Editing a minibinder against a bacterial DUF4136 domain-containing protein

Target sequence: MSFFAKTLKLTTFLSTIGLAACSSTNTFTTKLNSFQNWPSDATGKKYVFAQDSSKNLEYKTYADAIAKEMWKTGLVPATTRAQAQYIVDFKLNTELKEKLVQEYYDEPVIYPSFGFGFGDYGWGYSNSMFGGFNIGYAPRVATYPVQFNRYTLALEIKSKSGNPIYQATALADSNKASLMQVFPYLAASVFDNFPGDNGQVRHVEFDIDKSIEQQKPVKYDPNKK

Starting minibinder sequence: SEKIAFVVENDDGSPTYHILSRIKDADGKPRSRLIIIPLDPDDDAFFNYTDDDGDVITAYLAQ

In silico complex, binder last:
């Protein structure tokens, strides 16, 4: 929906670009990058988390979520730290960021065409420089900041001698989800297609309606509970 | 769903995520809404946008 003077060019290019777009509703997407030197004899070997989770309940919560996904590696939890052959370590980061988002509504209106700047107030890229009145379809336009968080989970598995055998970074940007809501997706992501190919950046998609707990505020529906 | 999302490359080469949806106004009448979210191809080429209805809509650059 562009201003008419630019519509011909933009429509042609938009239809080409738009057909290549990927979209999903009620999915959650993470970006994963991983590196591995996974030993062929790792299955059945024992692991321990780098930190003692008994001293930090928040760390324990995240460590437990990662542990639920560790079956994908073939490693098993050690009964004692001394029995572990591998150490699992992870770090979380949250960065507050901001984007300017534009929002358009379609509505039939009469809009004035006055002097400079009218091209920036309506749809498309009109450069009308002269006063007057136009009758047309002029959408409402709003530009506003959206604050969002970038959540990053960096995970490493290493031998007791310190040699890394797996390193993964999963991240997700979201404007409303909390770390607690996002973390199950990050934990699942760091082991996606394990052990994977080195250095390939890929998107991992999850259906929010499936078993990974989603924190959806539900509208009250008197026919459902 | 009543929502379609796609990525558009602007004239200056910058990518933007477009979400075209049908919403209801205060009177319950359907209206079209287009939301445009800038993407940074070097840093954040994807985004999980939660709209006012609570729907999460994902966007990333398709290759």
């Amino acid at each position: 929906m562009s201003f008419f003077a630019k519509t011909l060019k933009l429509t042609t290019f938009l239809s080409t670009i738009g057909l290549a777009a990927c979209s999903s509703t009620n999915t959650f997407t993470t970006k994963l990058n991983s590196f591995q030197n996974w030993p062929s004899d790792a299955t059945g070997k024992k692991y321990v988390f780098a930190q003692d989770s008994s001293k930090n309940l928040e760390y324990k919560t995240y460590a437990d979520a990662i542990a639920k996904e560790m079956w994908k590696t073939g490693l098993v939890p050690a009964t004692t730290r001394a029995q572990a052959q591998y150490i699992v370590d992870f770090k979380l980061n949250t960065e507050l960021k901001e984007k300017l988002v534009q929002e358009y509504y379609d509505e039939p209106v009469i809009y004035p065409s006055f002097g400079f700047g009218f091209g920036d107030y309506g749809w498309g890229y009109s450069n009308s420089m002269f006063g007057g009145f136009n009758i047309g379809y002029a959408p409402r336009v709003a530009t506003y900041p959206v604050q969002f968080n970038r959540y990053t989970l960096a995970l490493e598995i290493k031998s007791k001698s310190g040699n890394p055998i797996y390193q993964a970074t999963a991240l997700a940007d979201s404007n409303k989800a909390s770390l607690m809501q996002v973390f199950p997706y990050l934990a699942a992501s760091v082991f996606d297609n394990f052990p994977g190919d080195n250095g390939q950046v890929r998107h991992v998609e999850f259906d929010i309606d499936k078993s990974i707990e989603q924190q959806k505020p539900v509208k009250y529906d008197p026919n459902k509970k | 769903s009543e929502k379609i999302a796609f990525v558009v490359e602007n004239d200056d080469g910058s990518p933007t995520y477009h979400i075209l949806s049908r919403i209801k106004d205060a009177d319950g009448k359907p209206r079209s809404r287009l939301i445009i979210i800038p993407l940074d191809p070097d840093d954040d080429a994807f985004f999980n946008y939660t709209d006012d209805d609570g729907d999460v809509i994902t966007a990333y650059l398709a290759q």

All structures and binding outcomes here were computed, and none was measured.

The first step, F47T with T58S, was predicted to boost binding. In the binder's fourth strand, F47 had rested against target K99, F148, D173 and N175, whereas threonine only grazed F148 and D173. In the fifth strand, S58 kept the backbone pairing with target S24 and the hydrogen bonds to T27 and T29. Binder I37 now reached target F148, so removing the ring may have let neighbours settle closer, though neither edit was tested alone. This design became the baseline.

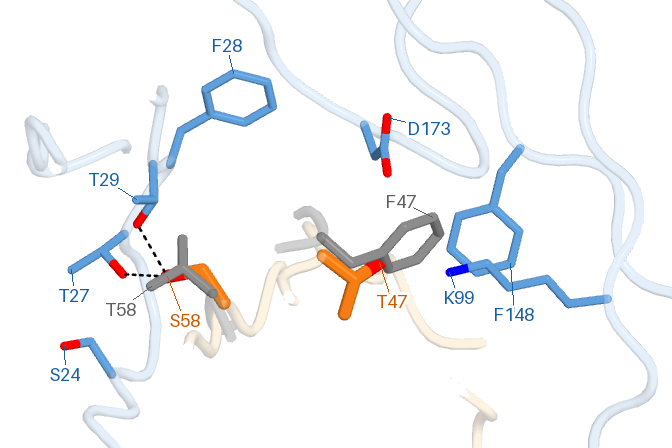
F47T and T58S near target S24, T27, T29, K99 and F148, with old side chains gray, new ones orange and target residues blue. Here and below, any dashes link polar atoms that lie close in one sampled model; some don't hold up in repeat predictions, and the text doesn't count them.

Step 2 combined A26E and F46L and left predicted binding about the same. Binder position 26, in a loop, made no lasting contact either way. At loop position 46, phenylalanine had touched target K31, L171 and A172, while leucine lay against T29, T30 and K31, apparently trading one patch for a comparable one. The baseline stayed.

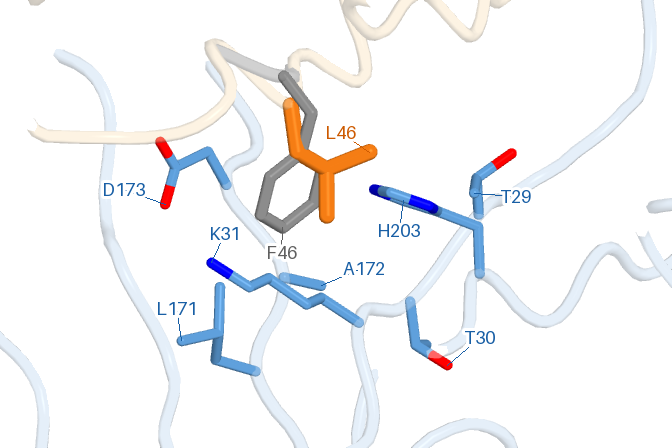
F46L beside target T29, T30, K31, L171 and A172.

In step 3, S21I, D43Y and N48E were predicted to diminish binding sharply and were discarded. No reliable complex emerged, leaving only the old contacts as clues. Binder S21 had no stable partner, and D43 had formed salt bridges with target K97 and R150. Binder N48 had hydrogen-bonded to the backbone of target T29 and D173. An asparagine side chain can donate such bonds and glutamate cannot, which makes N48E a plausible but unproven cause.

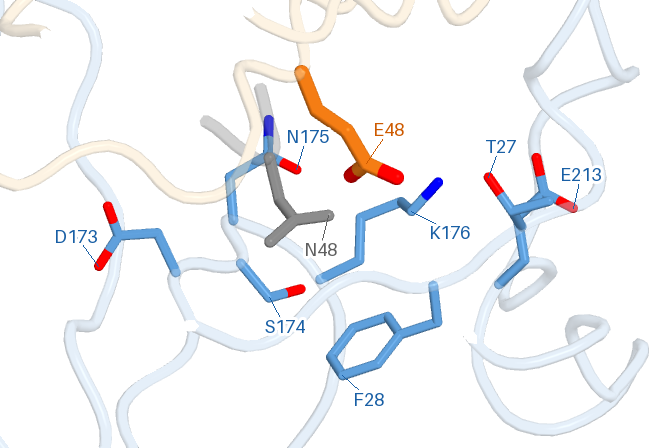
N48E among target F28, D173, S174 and N175.

Step 4 brought R22M, I35L and I37M, which were predicted to diminish binding and were dropped. Binder position 22 stayed clear of the target. In the third strand, L35 added target V101 to its E103 contact, and M37 still met V101 and F148. However, binder P38 lost target L100, and binder Y49 lost F148. Isoleucine branches close to the backbone and favours strands, so replacing it may have loosened this region.

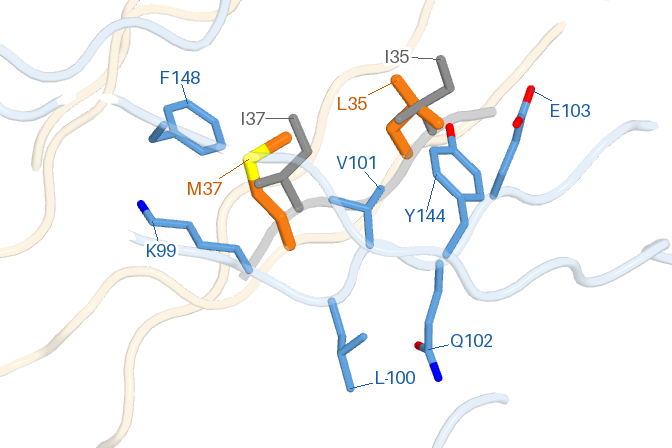
I35L and I37M facing target V101, E103 and F148.

Predicted binding hardly moved with F6L, L34W and A59L in step 5, so the baseline stood. In the binder's third strand, W34 paired with the backbone of target Y104 and leaned on that residue just as leucine had, suggesting spare room but little reward for filling it. Binder L6 lost a faint contact with target S23, and L59 only brushed C22 and S23.

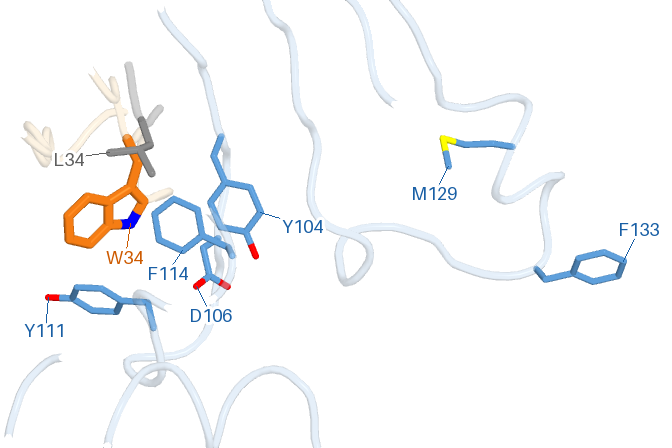
L34W near target Y104 and D106.

Step 6, made up of I35R, I37Q and Y49Q, was predicted to diminish binding greatly and was not kept. The complex could not be modelled with confidence. Binder I35 had lain against target E103, I37 against V101 and F148, and Y49 against F148 and N175. Putting polar side chains at all these sites probably stripped away nonpolar cover, particularly around target F148.

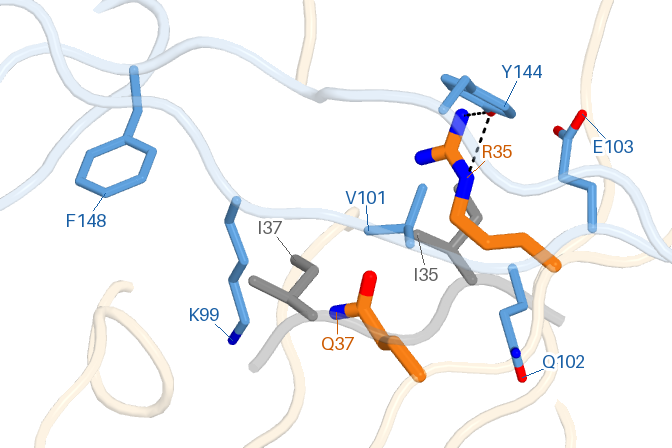
I35R and I37Q near target V101, E103 and F148.

The edits S21W, I23V and V56D of step 7 were predicted to diminish binding and were also set aside. The binder shifted on the target. In its second strand, W21 found no partner and V23 picked up target Y105. In its fifth, D56 retained the backbone pairing with target N26 and the contact with I208. Placing a charge against that isoleucine could have been costly, although the shift clouded the explanation.

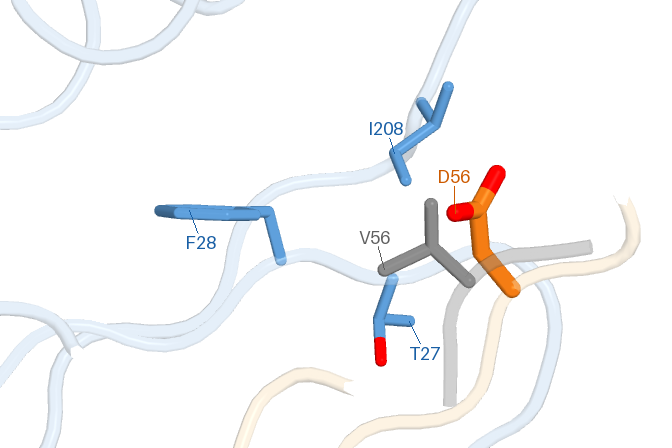
V56D beside target T27, F28 and I208.

For step 8, R33K, I37Y and L39E were predicted to diminish binding severely, and the baseline remained. No dependable pose was found. Binder R33 had rested on target E103, and L39 had only skimmed K99. Binder I37 had fitted against target V101 and F148, where a tyrosine ring might have been too bulky, but the edits could not be separated.

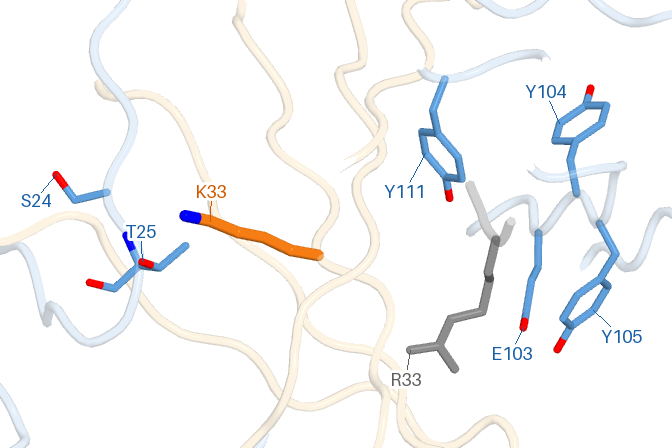
R33K near target E103, Y104 and Y105, with the variant overlaid on the earlier design's pose.

Step 9 joined Y17L, S32N and F46L, and was predicted to boost binding substantially. Binder position 17 remained out of contact. In the third strand, N32 kept serine's backbone pairing with target D106, added another hydrogen bond involving the backbone, and settled against that residue. Binder L46 again lay on target T29, T30 and K31, while binder D43 gained target L171 and D44 gained H203. Since F46L had brought no gain alongside A26E, the other edits or their combination may have mattered more. All three passed into the new baseline.

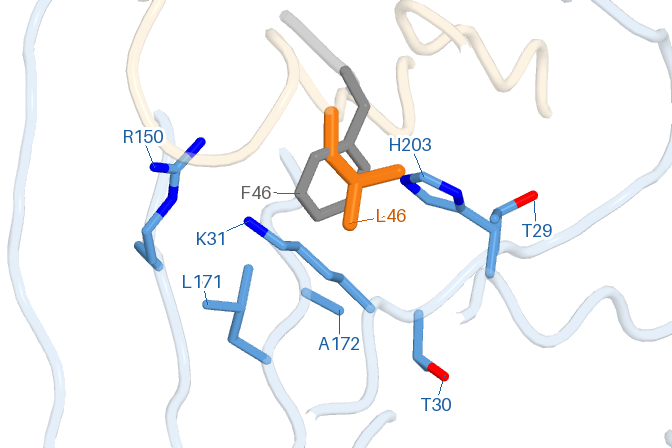
F46L with target T29, T30, K31, L171 and H203.

In step 10, L34Q, V56I and L61I made no clear difference to predicted binding and were not adopted. Binder Q34 stopped packing against target Y104 but kept the backbone pairing, which suggested that the main chain mattered most there. Binder I56 reproduced valine's contacts with target N26 and I208, and I61 touched target A21 more lightly than leucine had.

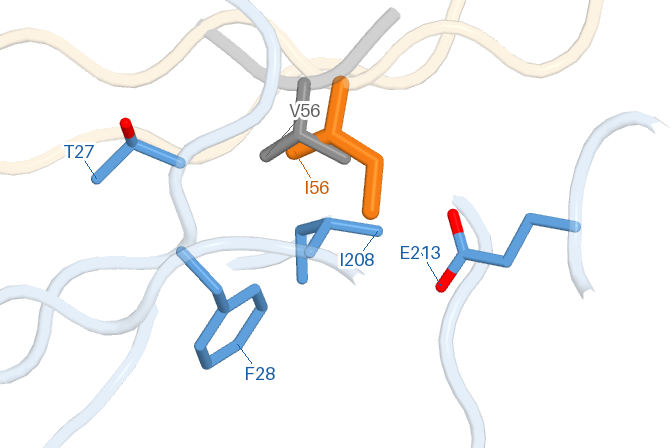
V56I next to target F28 and I208.

Step 11 tried V8R, R31M and D42N, with predicted binding essentially unchanged. At the start of the binder's third strand, R31 had formed a salt bridge with target E107, whereas methionine simply lay against Y105 and E107. That charge pair therefore seemed dispensable. Binder position 8 never engaged the target, and N42 gave up only a marginal contact with target R150. The baseline was retained.

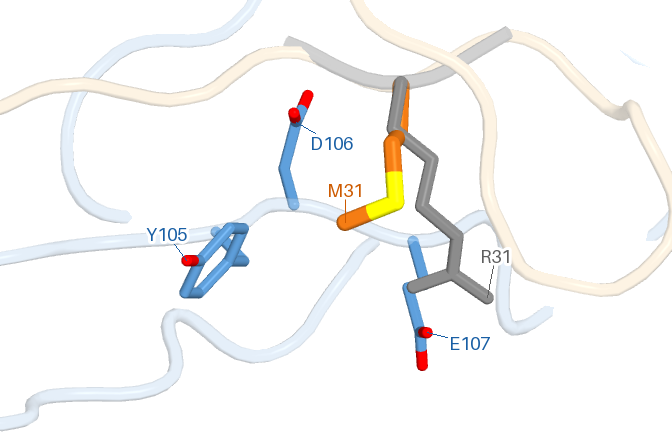
R31M near target Y105, D106 and E107, with the old binder overlaid on the new pose.

R22N and D51S, in step 12, likewise left predicted binding level and were not carried forward. Binder position 22 had no lasting partner before or after, and D51 had merely grazed target K176, so there was probably little to lose.

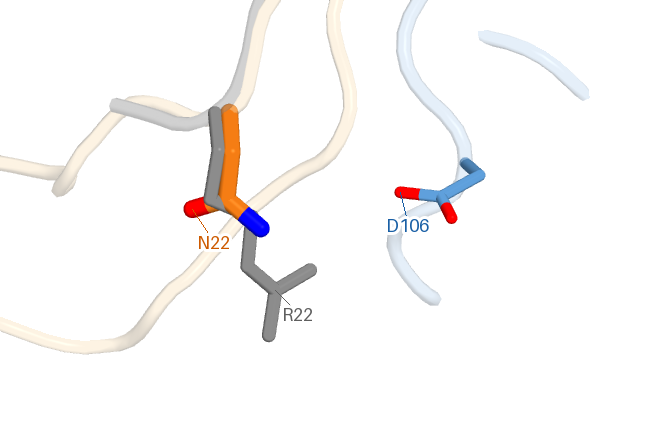
R22N with target D106.

Step 13 introduced N32D, T47Y and T50H, which were predicted to diminish binding, so the baseline held. The binder moved, and D32 lost its hydrogen bonds to target D106, perhaps because the like charges repelled. Binder Y47 reached target K99 as well as F148, while binder I37 lost F148, reversing a change seen when the ring was removed in the first step. Binder H50 added target F28 and a hydrogen bond to S174, but extra contacts did not ensure a better prediction.

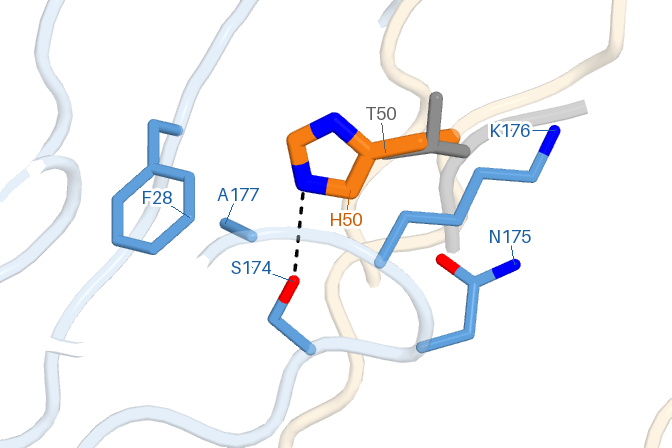
T50H among target F28, S174, N175 and K176.

With A5R, D55Y and Y60L, step 14 was predicted to diminish binding markedly and was rejected. In the binder's fifth strand, Y60 had paired with the backbone of target C22, packed against C22, T29 and H203, and hydrogen-bonded to E205. Leucine, shorter and lacking a hydroxyl, only brushed T29 and E205 in a shifted pose. That looked like the largest loss, but binder R5 also dropped a backbone hydrogen bond to target S23, and Y55 exchanged a salt bridge with target K210 for contact with N26.

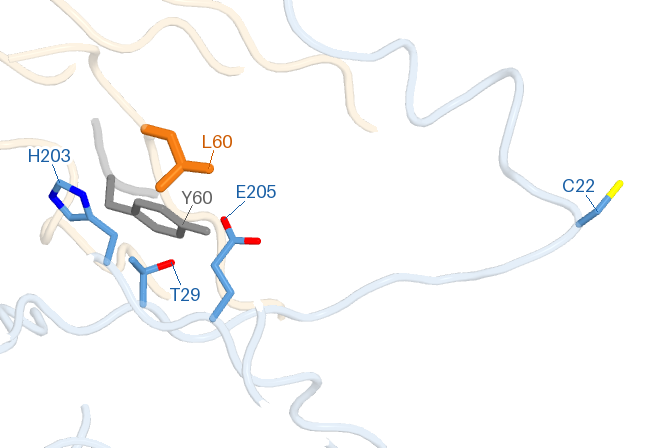
Y60L facing target C22, T29, H203 and E205.

Step 15 combined F6D, D43W and L46N and was predicted to boost binding. Binder N46 kept leucine's packing while adding hydrogen bonds to target T29, H203 and the T30 backbone, plus backbone pairing with D173. A small amide seemed well suited to this polar patch. Binder W43 gave up salt bridges with target K31 and R150 and instead lay against K97, R150 and D173, whose lysine and arginine stems can support a flat ring. Binder D6 stayed peripheral. The edits shared the credit, and all were kept.

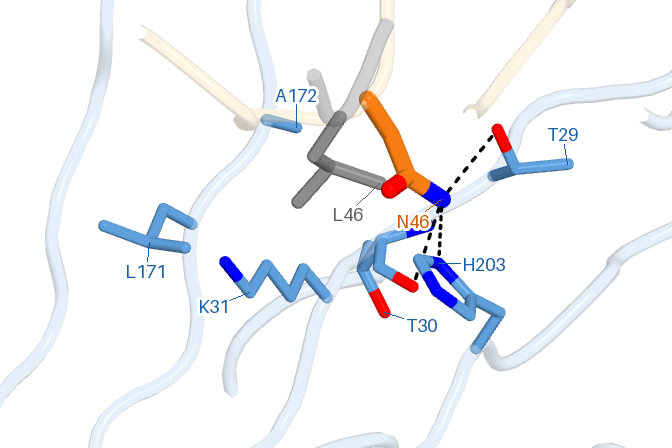
L46N among target T29, T30, K31 and H203.

That design was the best overall, with a confidently modelled interface and far stronger predicted binding than the start. Its net edits were F6D, Y17L, S32N, D43W, F46N, F47T and T58S.

Final sequence: SEKIADVVENDDGSPTLHILSRIKDADGKPRNRLIIIPLDPDWDANTNYTDDDGDVISAYLAQ

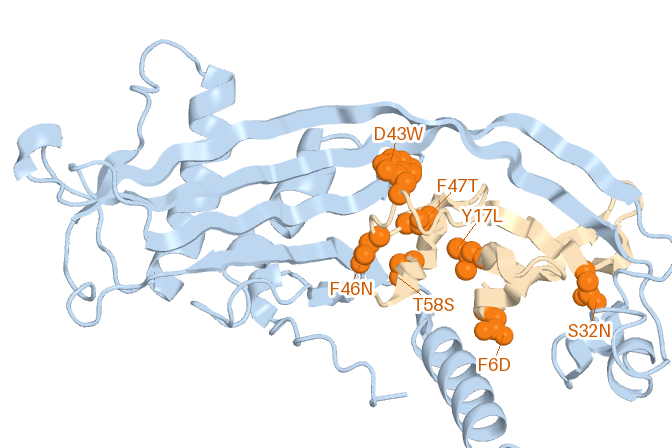
The whole final complex, with the target pale blue, the binder pale orange and side chains that differ from the start as orange spheres.

The predictions favoured a binder that paired its strands with the target's. Binder positions 32, 34 and 36 ran along target D106, Y104 and Q102, while 56, 58, 60 and 62 ran along target N26, S24, C22 and A20. On that frame they favoured asparagine at binder 32, isoleucine at 35 and 37, valine or isoleucine at 56, serine at 58 and tyrosine at 60. Between these strands, the preferred binder had tryptophan at 43, hydrogen-bonding asparagines at 46 and 48, a small threonine at 47, and tyrosine at 49 helping I37 cover target F148. Binder positions 31 and 34 tolerated quite different side chains.

Because edits came in groups, the cautions remained inferences. The predictions argued against acidic residues at binder 32, 48 or 56, polar replacements around target F148, rings at binder 37 or 47, and loss of the tyrosine at binder 60.